The binder covers a surface of a bacterial carbonic anhydrase where nonpolar side chains from several strands meet helical and loop residues, with charged groups around the rim. All structures and binding effects described here are computational predictions, and none comes from experimental measurement.

Target sequence: MAGNQRYVAGQLVHHHQSSKRIRAIATGQHPFAIILGCADSRVPPEIIFDQGLGDLFVIRVAGNILDDAILGSIEYAVKELGTSLVLVLGHERCGAVAATVKHAEVLGHISILLNAIQPAVDRVKHEPGDLLDNAVRANIKLVVEQLKSSLPVAELIQQNRVKIVGAQYNLDRGAVEMIT

Starting binder sequence: GMSLREALEFLRENGSEMSFSAMFEFIMRVHLQNGDDKQENAAVAFIMNTNIALSRIEAALEAAGDYDEDEIHEILLEELLERFEEFLDRHGL

Predicted starting complex, target first:
């Protein structure tokens, strides 16, 4: 009873802003920021930033990794929509990073995710502290580096048309810590 | 260009007529135009974390049911302005 009432109240709280946002989006897409985030259901940028950074261009993939389709989406948002901020948003206790740290045996295309994360794990595996936490932060840094070094994106940065930053969402505090 | 302190004063005068998405976009745009690498990530953190905080305060106020939409807006605006001023003071801006 209480949990259902809180859920319904939470939905009602956001409906007014959703209706206003729907009308604003209908006239055209003008995202303020691109969020490259994890697919983890606990980290939905649209809900976390409900009071809005403006419209968001949201890309989600397990482990907040980078590939050619994600690069194309970011380039599109910068070039065609004029978006000038990219936030690579990782989070504490990311399952894809954890699986990579554990050398999980995986089948099929999940290996693409773990292979993309492995260089970040390798960078920090000898550092003191919690390996998973270190690897999550290192993976954010790796993705930021990969974005900055991609030729079309690097040119956009040099032209002052886009800025790329990395951050970690803390699941317990519900707060963002900049990683750079 | 406009300083972040001038942006704070602009929002004090005009924020009652602005959406929060417009206010945060305005703050970020002023920040990016100033080009101060030293404060760069701190300003992004301020914007992101303040946005999260306001969303939670709004949800709590709406659940309580004691406030209309305009009252909620003013409460959230006051919180934004307080956090923005504290951020600027902390960073010597």
């Amino acid at each position: 009873m209480a949990g259902n009432q809180r859920y319904v109240a939470g939905q009602l709280v956001h409906h007014h802003q959703s209706s206003k946002r729907i009308r604003a989006i209908a006239t055209g897409q003008h995202p303020f920021a691109i969020i490259l985030g994890c697919a983890d259901s606990r980290v939905p940028p649209e809900i976390i930033f409900d009071q809005g950074l403006g419209d968001l261009f949201v890309i989600r993939v397990a482990g907040n990794i980078l590939d050619d389709a994600i690069l194309g989406s970011i380039e599109y948002a910068v070039k065609e929509l004029g978006t000038s901020l990219v936030l690579v948003l990782g989070h504490e206790r990311c399952g894809a990073v954890a699986a990579t740290v554990k050398h999980a045996e995986v089948l099929g295309h999940i290996s693409i995710l773990l292979n993309a994360i492995q260089p970040a794990v390798d960078r920090v595996k000898h550092e003191p502290g919690d390996l998973l936490d270190n690897a999550v932060r290192a993976n954010i840094k790796l993705v930021v580096e990969q974005l900055k070094s991609s030729l079309p994106v690097a040119e956009l940065i040099q032209q002052n048309r886009v800025k790329i930053v990395g951050a970690q969402y803390n699941l317990d505090r519900g707060a963002v810590e900049m990683i750079t | 260009g406009m300083s972040l302190r001038e942006a704070l004063e602009f929002l004090r005068e005009n924020g009652s007529e602005m959406s929060f998405s417009a206010m945060f976009e305005f703050i970020m745009r002023v920040h990016l135009q100033n080009g101060d690498d030293k404060q760069e990530n701190a300003a992004v953190a301020f914007i992101m974390n303040t946005n999260i905080a306001l969303s939670r305060i709004e949800a709590a106020l709406e659940a309580a049911g004691d406030y209309d939409e305009d009252e909620i807006h003013e409460i959230l605006l006051e919180e934004l302005l307080e956090r923005f001023e504290e951020f600027l003071d902390r960073h010597g801006l």

The binder meets this surface mainly through its second and third helices and the loop between them. Each step mutates the best design so far and is compared with it.

## Step 1: positions 21 and 41

S21->H/N41->Q changes a second-helix serine resting on target G54 and a loop asparagine lying against target M178. The variant is expected to be a much weaker binder and is discarded. It cannot be placed reliably on the target. Both side chains grow, so crowding is plausible, but their effects cannot be separated.

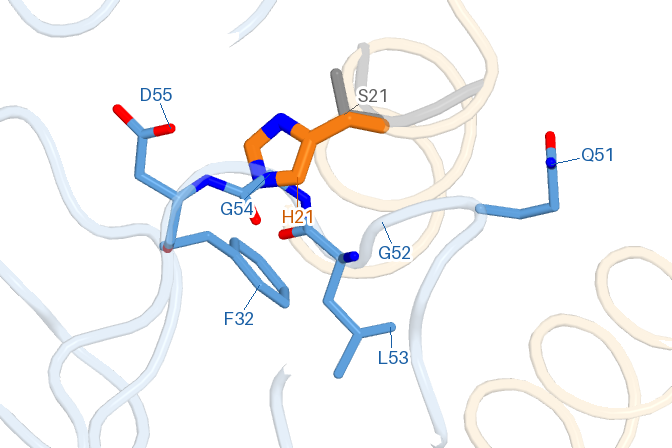
S21->H is overlaid on the earlier pose near target G54, with the old side chain gray, the new one orange and target residues blue. In every panel, a dashed line is a polar contact in that particular model; only those that persist from model to model count as bonds in the text.

## Step 2: position 48

M48->I replaces a third-helix methionine that contacts target F49 and L87. The calculation strongly disfavors it, and M48 stays. No dependable binding mode emerges. Isoleucine is also nonpolar, but it is shorter and branches near the backbone, so it probably cannot follow methionine's path into this patch.

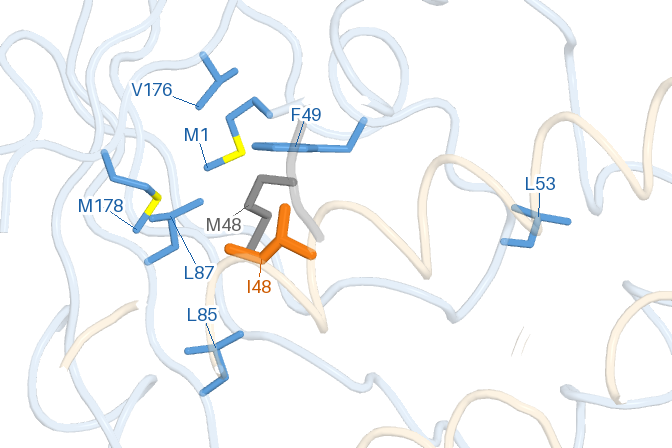
M48->I is shown with target F49, L85 and L87.

## Step 3: positions 49 and 51

N49->S/N51->R alters third-helix asparagines: N49 hydrogen bonds to the backbone of target V176, and N51 leans on target F49. The pair is predicted to be very damaging and is dropped. The variant's placement is uncertain. Serine may be too short to reach the backbone, or arginine may fit poorly, and this step cannot distinguish the two.

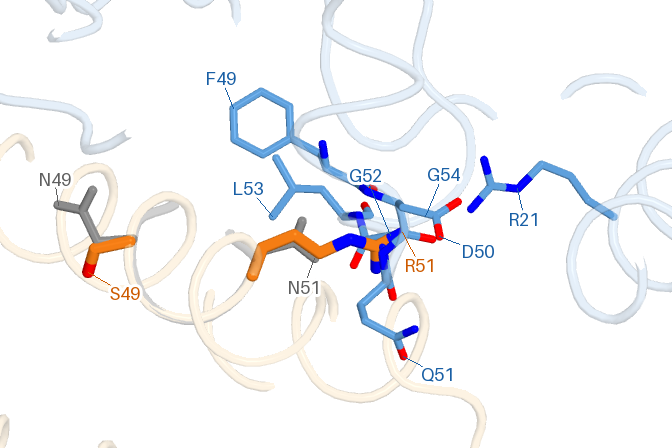
N49->S/N51->R is overlaid on the earlier pose near target F49, D50 and L53.

## Step 4: position 53

A53->E puts a charge on the third helix, where the alanine has no consistent contact with the target. The result is a poorer predicted binder, so A53 is retained. The complex is not modelled with confidence, and the contacts offer no explanation.

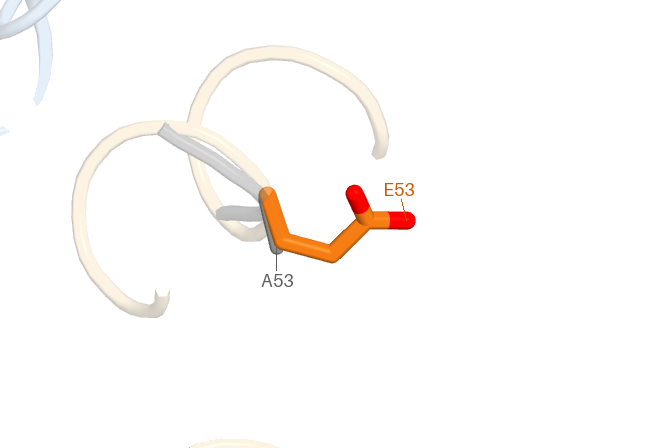
A53->E is overlaid on the earlier pose, with no target residue close enough to draw.

## Step 5: position 24

F24->D replaces a second-helix phenylalanine that only grazes target F32 and L53. It is predicted to diminish binding sharply and is rejected. No reliable pose is found. A carboxylate probably suits these nonpolar neighbors badly, and the ring may also support the binder's own fold.

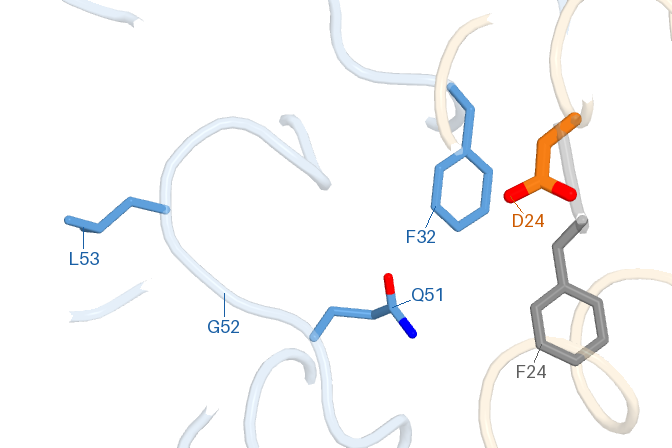
F24->D is shown with target F32 and L53.

## Step 6: position 58

E58->K reverses the charge of a third-helix residue that hydrogen bonds to target Q17. The calculation favors the variant, which becomes the best design so far.

The binder shifts, and K58 forms a salt bridge with target D50 while lying against target L53. Binder H31 gains a hydrogen bond to target K163 and binder N41 reaches target V165, while binder E40 loses its salt bridge to K163. Lysine likely works by offering a positive tip to the aspartate and a nonpolar stem to the leucine, although the shift may also contribute.

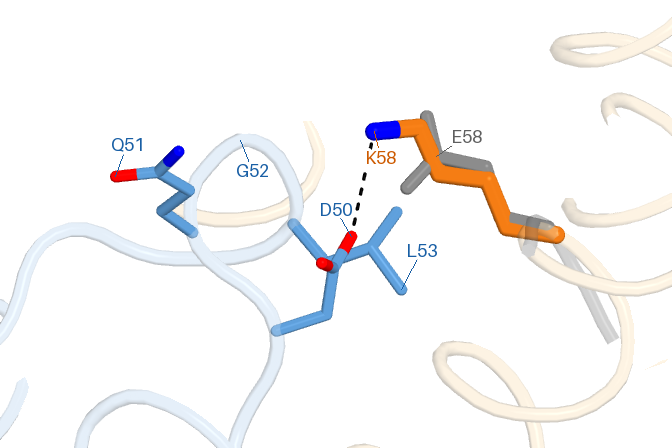
E58->K is shown near target D50 and L53, with the old binder overlaid on the new pose.

## Step 7: positions 25 and 29

E25->S/R29->K acts on the second helix. E25 hydrogen bonds to target H30 and contacts both it and target F32, while R29 just brushes target H30 and G82. Together the mutations are predicted to boost binding, and both are carried forward.

S25 keeps the contact with F32, and K29 rests on target S84. Binder S21 gains a hydrogen bond to the H30 backbone, binder M28 reaches S84, and binder V44 reaches target K163. Smaller side chains may let the helix settle closer, but neither mutation can be credited alone.

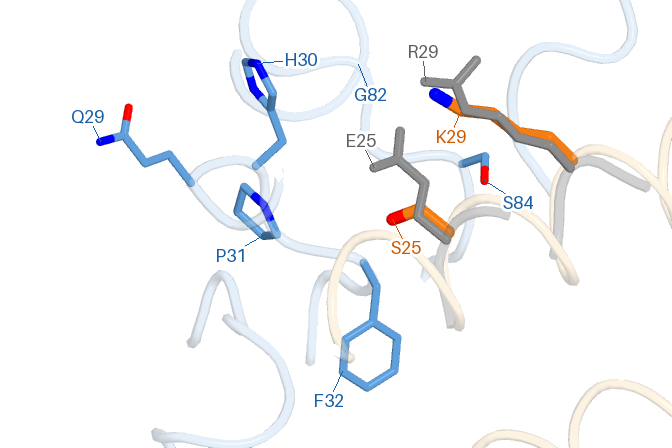
E25->S/R29->K is shown with target H30, F32, G82 and S84.

## Step 8: position 51

N51->H replaces a third-helix asparagine that now touches target F32 and F49. This variant is expected to be a stronger binder and takes over as the best design so far.

H51 lies against target F49, D50 and L53. Binder L32 gains contacts with target S84, R161 and V162, while the S21 hydrogen bond and the K29 contact from step 7 disappear, as does a contact between binder L76 and L53. A compact ring that is both flat and polar plausibly suits this mixed patch.

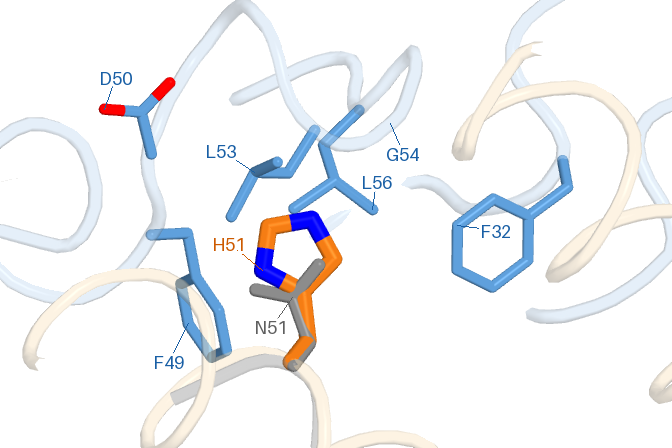
N51->H is shown with target F32, F49, D50 and L53.

## Step 9: position 41

N41->L changes the loop asparagine, which hydrogen bonds to target K163 and the backbone of target T180 and contacts target V165 and M178. The mutation is predicted to be highly damaging, and N41 remains.

Leucine touches V165 and T180 but cannot make the hydrogen bonds, and binder H31 also loses its bond to K163. The site seems to need a polar group with the right reach, which would also fit the glutamine variant of step 1.

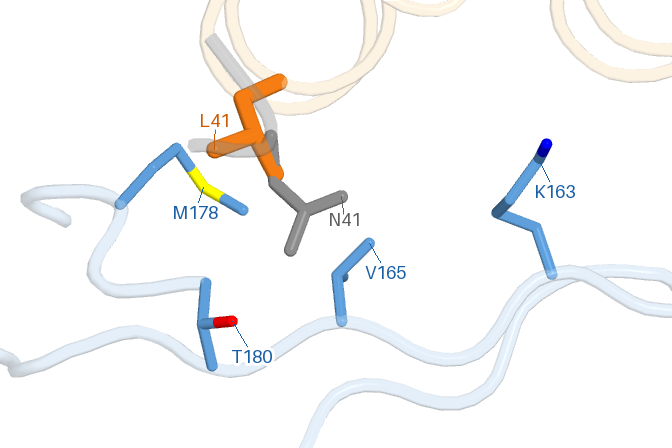
N41->L is shown with target K163, V165, M178 and T180.

## Step 10: positions 29 and 44

K29->N/V44->K changes a second-helix lysine in faint contact with target G82 and S84, and a third-helix valine nestled among target L85, K163, V165 and M178. The outcome is a far poorer predicted binder, which is set aside. Its position on the target is unresolved. Forcing a charge into a nonpolar site beside K163 is the likelier cause, though V44->K is not tested alone.

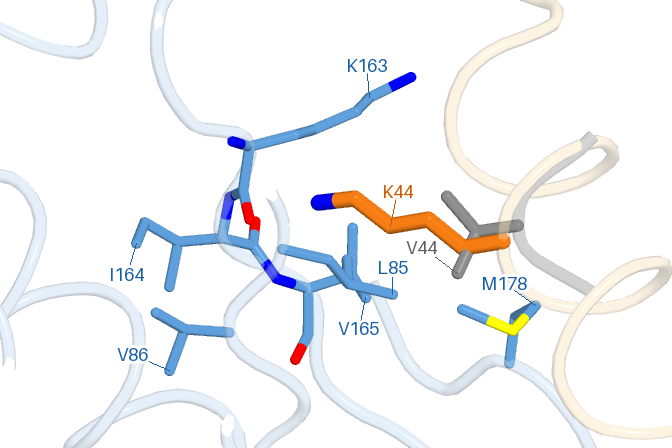
V44->K is overlaid on the earlier pose among target L85, K163, V165 and M178.

## Step 11: position 16

S16->P falls in the first helix, at a serine with no persistent target contact. It is predicted to be tolerated, with essentially no change, and is not adopted. Proline only skims target R21, and binder D36 gains a salt bridge to target K163 without evident benefit. The position probably lies too far out to matter much.

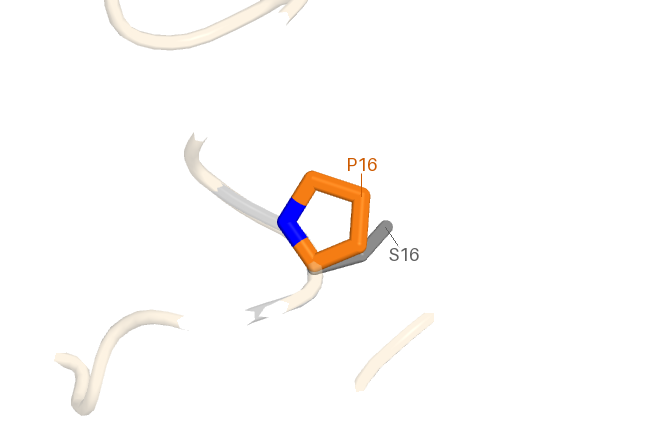
S16->P is shown with the old binder overlaid on the new pose and no target residue close enough to draw.

## Step 12: position 58

K58->E restores the original glutamate in place of the lysine that pairs with target D50 and contacts target L53. The calculation heavily disfavors this reversal, so K58 stays.

E58 touches target G52 and L53, but the salt bridge is gone. Binder H51 also loses D50, and binder L32 loses target S84 and R161. Together with step 6, this suggests that charge complementarity with D50 helps seat the binder.

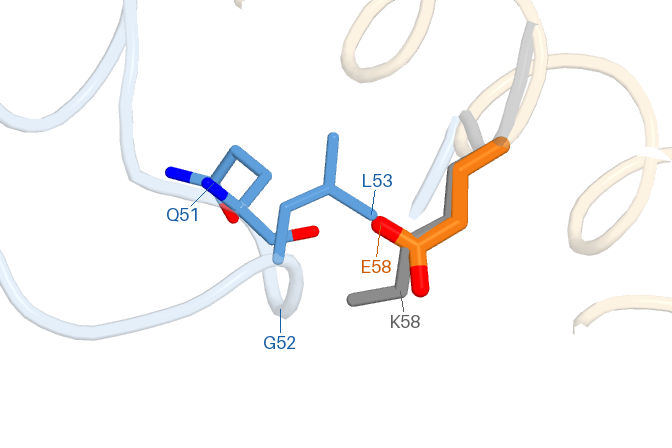
K58->E is shown near target G52 and L53, with the old binder overlaid on the new pose.

## Step 13: position 47

I47->Y enlarges a third-helix side chain that sits against target F32. The variant is expected to be a far weaker binder and is not kept. It has no well-defined pose, perhaps because the space beside F32 cannot hold a long ring with a polar tip.

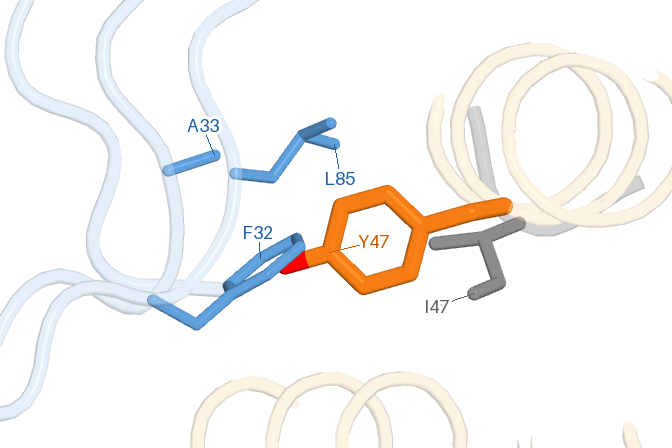
I47->Y is overlaid on the earlier pose near target F32, A33 and L85.

## Step 14: positions 41 and 58

N41->F/K58->E replaces the asparagine bonded to target K163 and T180 and the lysine paired with target D50. The combination is predicted to diminish binding greatly and is discarded. No trustworthy complex is obtained. Phenylalanine cannot supply the asparagine's hydrogen bonds, but K58->E is already strongly disfavored alone, so the ring's own effect is unknown.

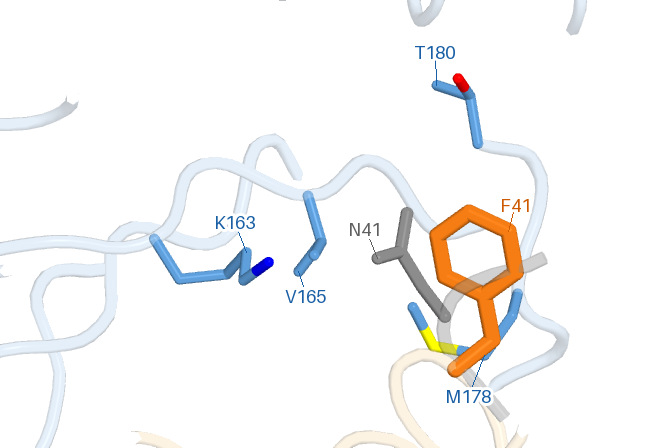
N41->F is shown with target K163, V165, M178 and T180.

## Step 15: position 49

N49->S, now on its own, shortens the third-helix residue that contacts target A175 and hydrogen bonds to the backbone of target V176. It yields a much poorer predicted binder, and N49 is kept.

Serine makes no lasting target contact. Binder S21 gains hydrogen bonds to the backbone of target H30 and F32, but binder H31 and L32 lose contacts. Asparagine's reach to the strand therefore appears important, and its loss could account for step 3 without implicating the arginine.

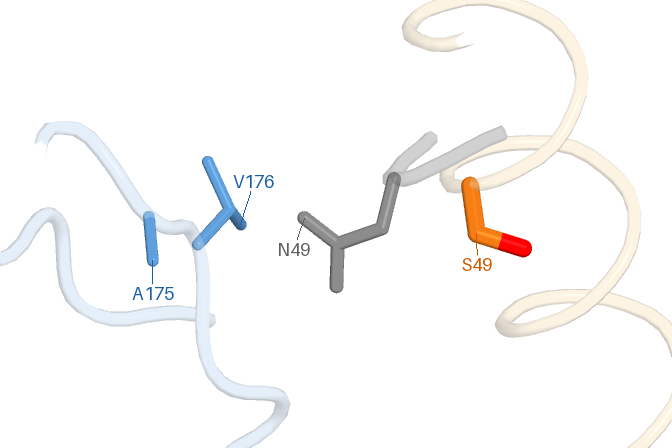
N49->S is shown with target A175 and V176.

## Step 16: positions 40 and 55

E40->D/S55->N changes a loop glutamate that scarcely meets target M178 and T180, and a third-helix serine that rests on target D50 and hydrogen bonds to its backbone. The pair is disfavored by the calculation and is not retained.

D40 forms a salt bridge with target K163, and N55 hydrogen bonds to the backbone of target Q51 and L53. However, binder K58 loses its salt bridge to D50 and binder H31 its bond to K163. The new interactions seem not to repay those they displace, though neither mutation is isolated.

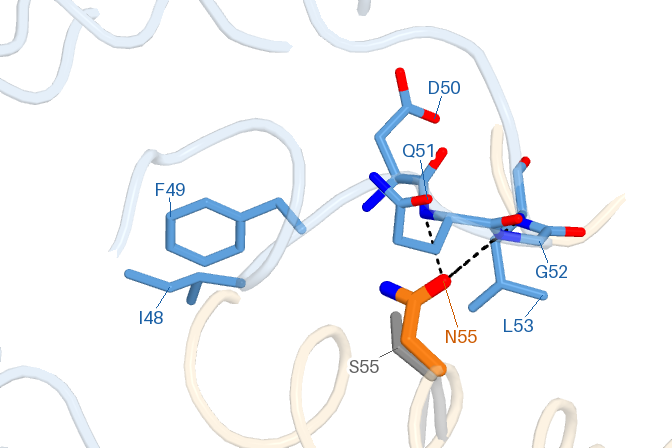
S55->N is shown near target D50, Q51 and L53, with the old binder overlaid on the new pose.

## What the predictions favor

The best design overall comes from step 8 and carries E25->S/R29->K/N51->H/E58->K. It is expected to be a much stronger binder than the starting design, and its interface is modelled with confidence.

Final binder sequence: GMSLREALEFLRENGSEMSFSAMFSFIMKVHLQNGDDKQENAAVAFIMNTHIALSRIKAALEAAGDYDEDEIHEILLEELLERFEEFLDRHGL

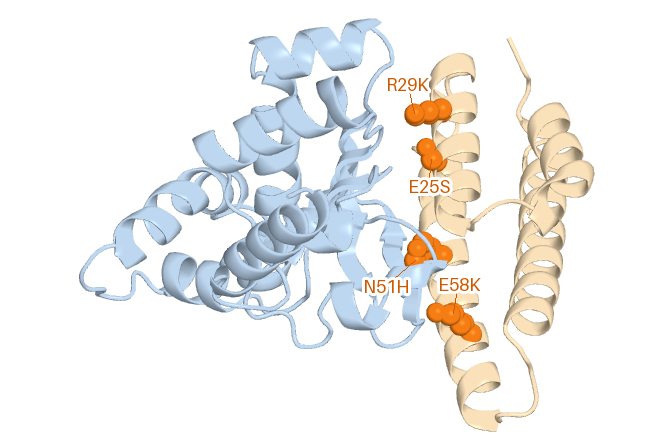
The final complex is shown with the target pale blue, the binder pale orange and the side chains that differ from the start as orange spheres.

The predictions favor a closely fitted nonpolar center. Binder M48 supplies a long, flexible chain to target F32, F49, L85 and L87, binder F24 and I47 meet F32, and binder V44 sits among target L85, V165 and M178. Binder M28, L32 and I52 extend this packing, although no step tests them.

Around that center, the calculations favor polar groups with the right reach: asparagine at binder position 41 for target K163 and T180, and at position 49 for the target V176 backbone. Near target D50 and L53, they favor histidine at binder position 51 and lysine at 58. Serine at 25 and lysine at 29 are supported only as a pair.

The changes to avoid, on these predictions, are charges in the nonpolar center, isoleucine at 48, tyrosine at 47, leucine at 41, serine at 49 and glutamate at 53 or 58. An added salt bridge or hydrogen bond does not ensure better predicted binding, especially when established contacts are lost with it.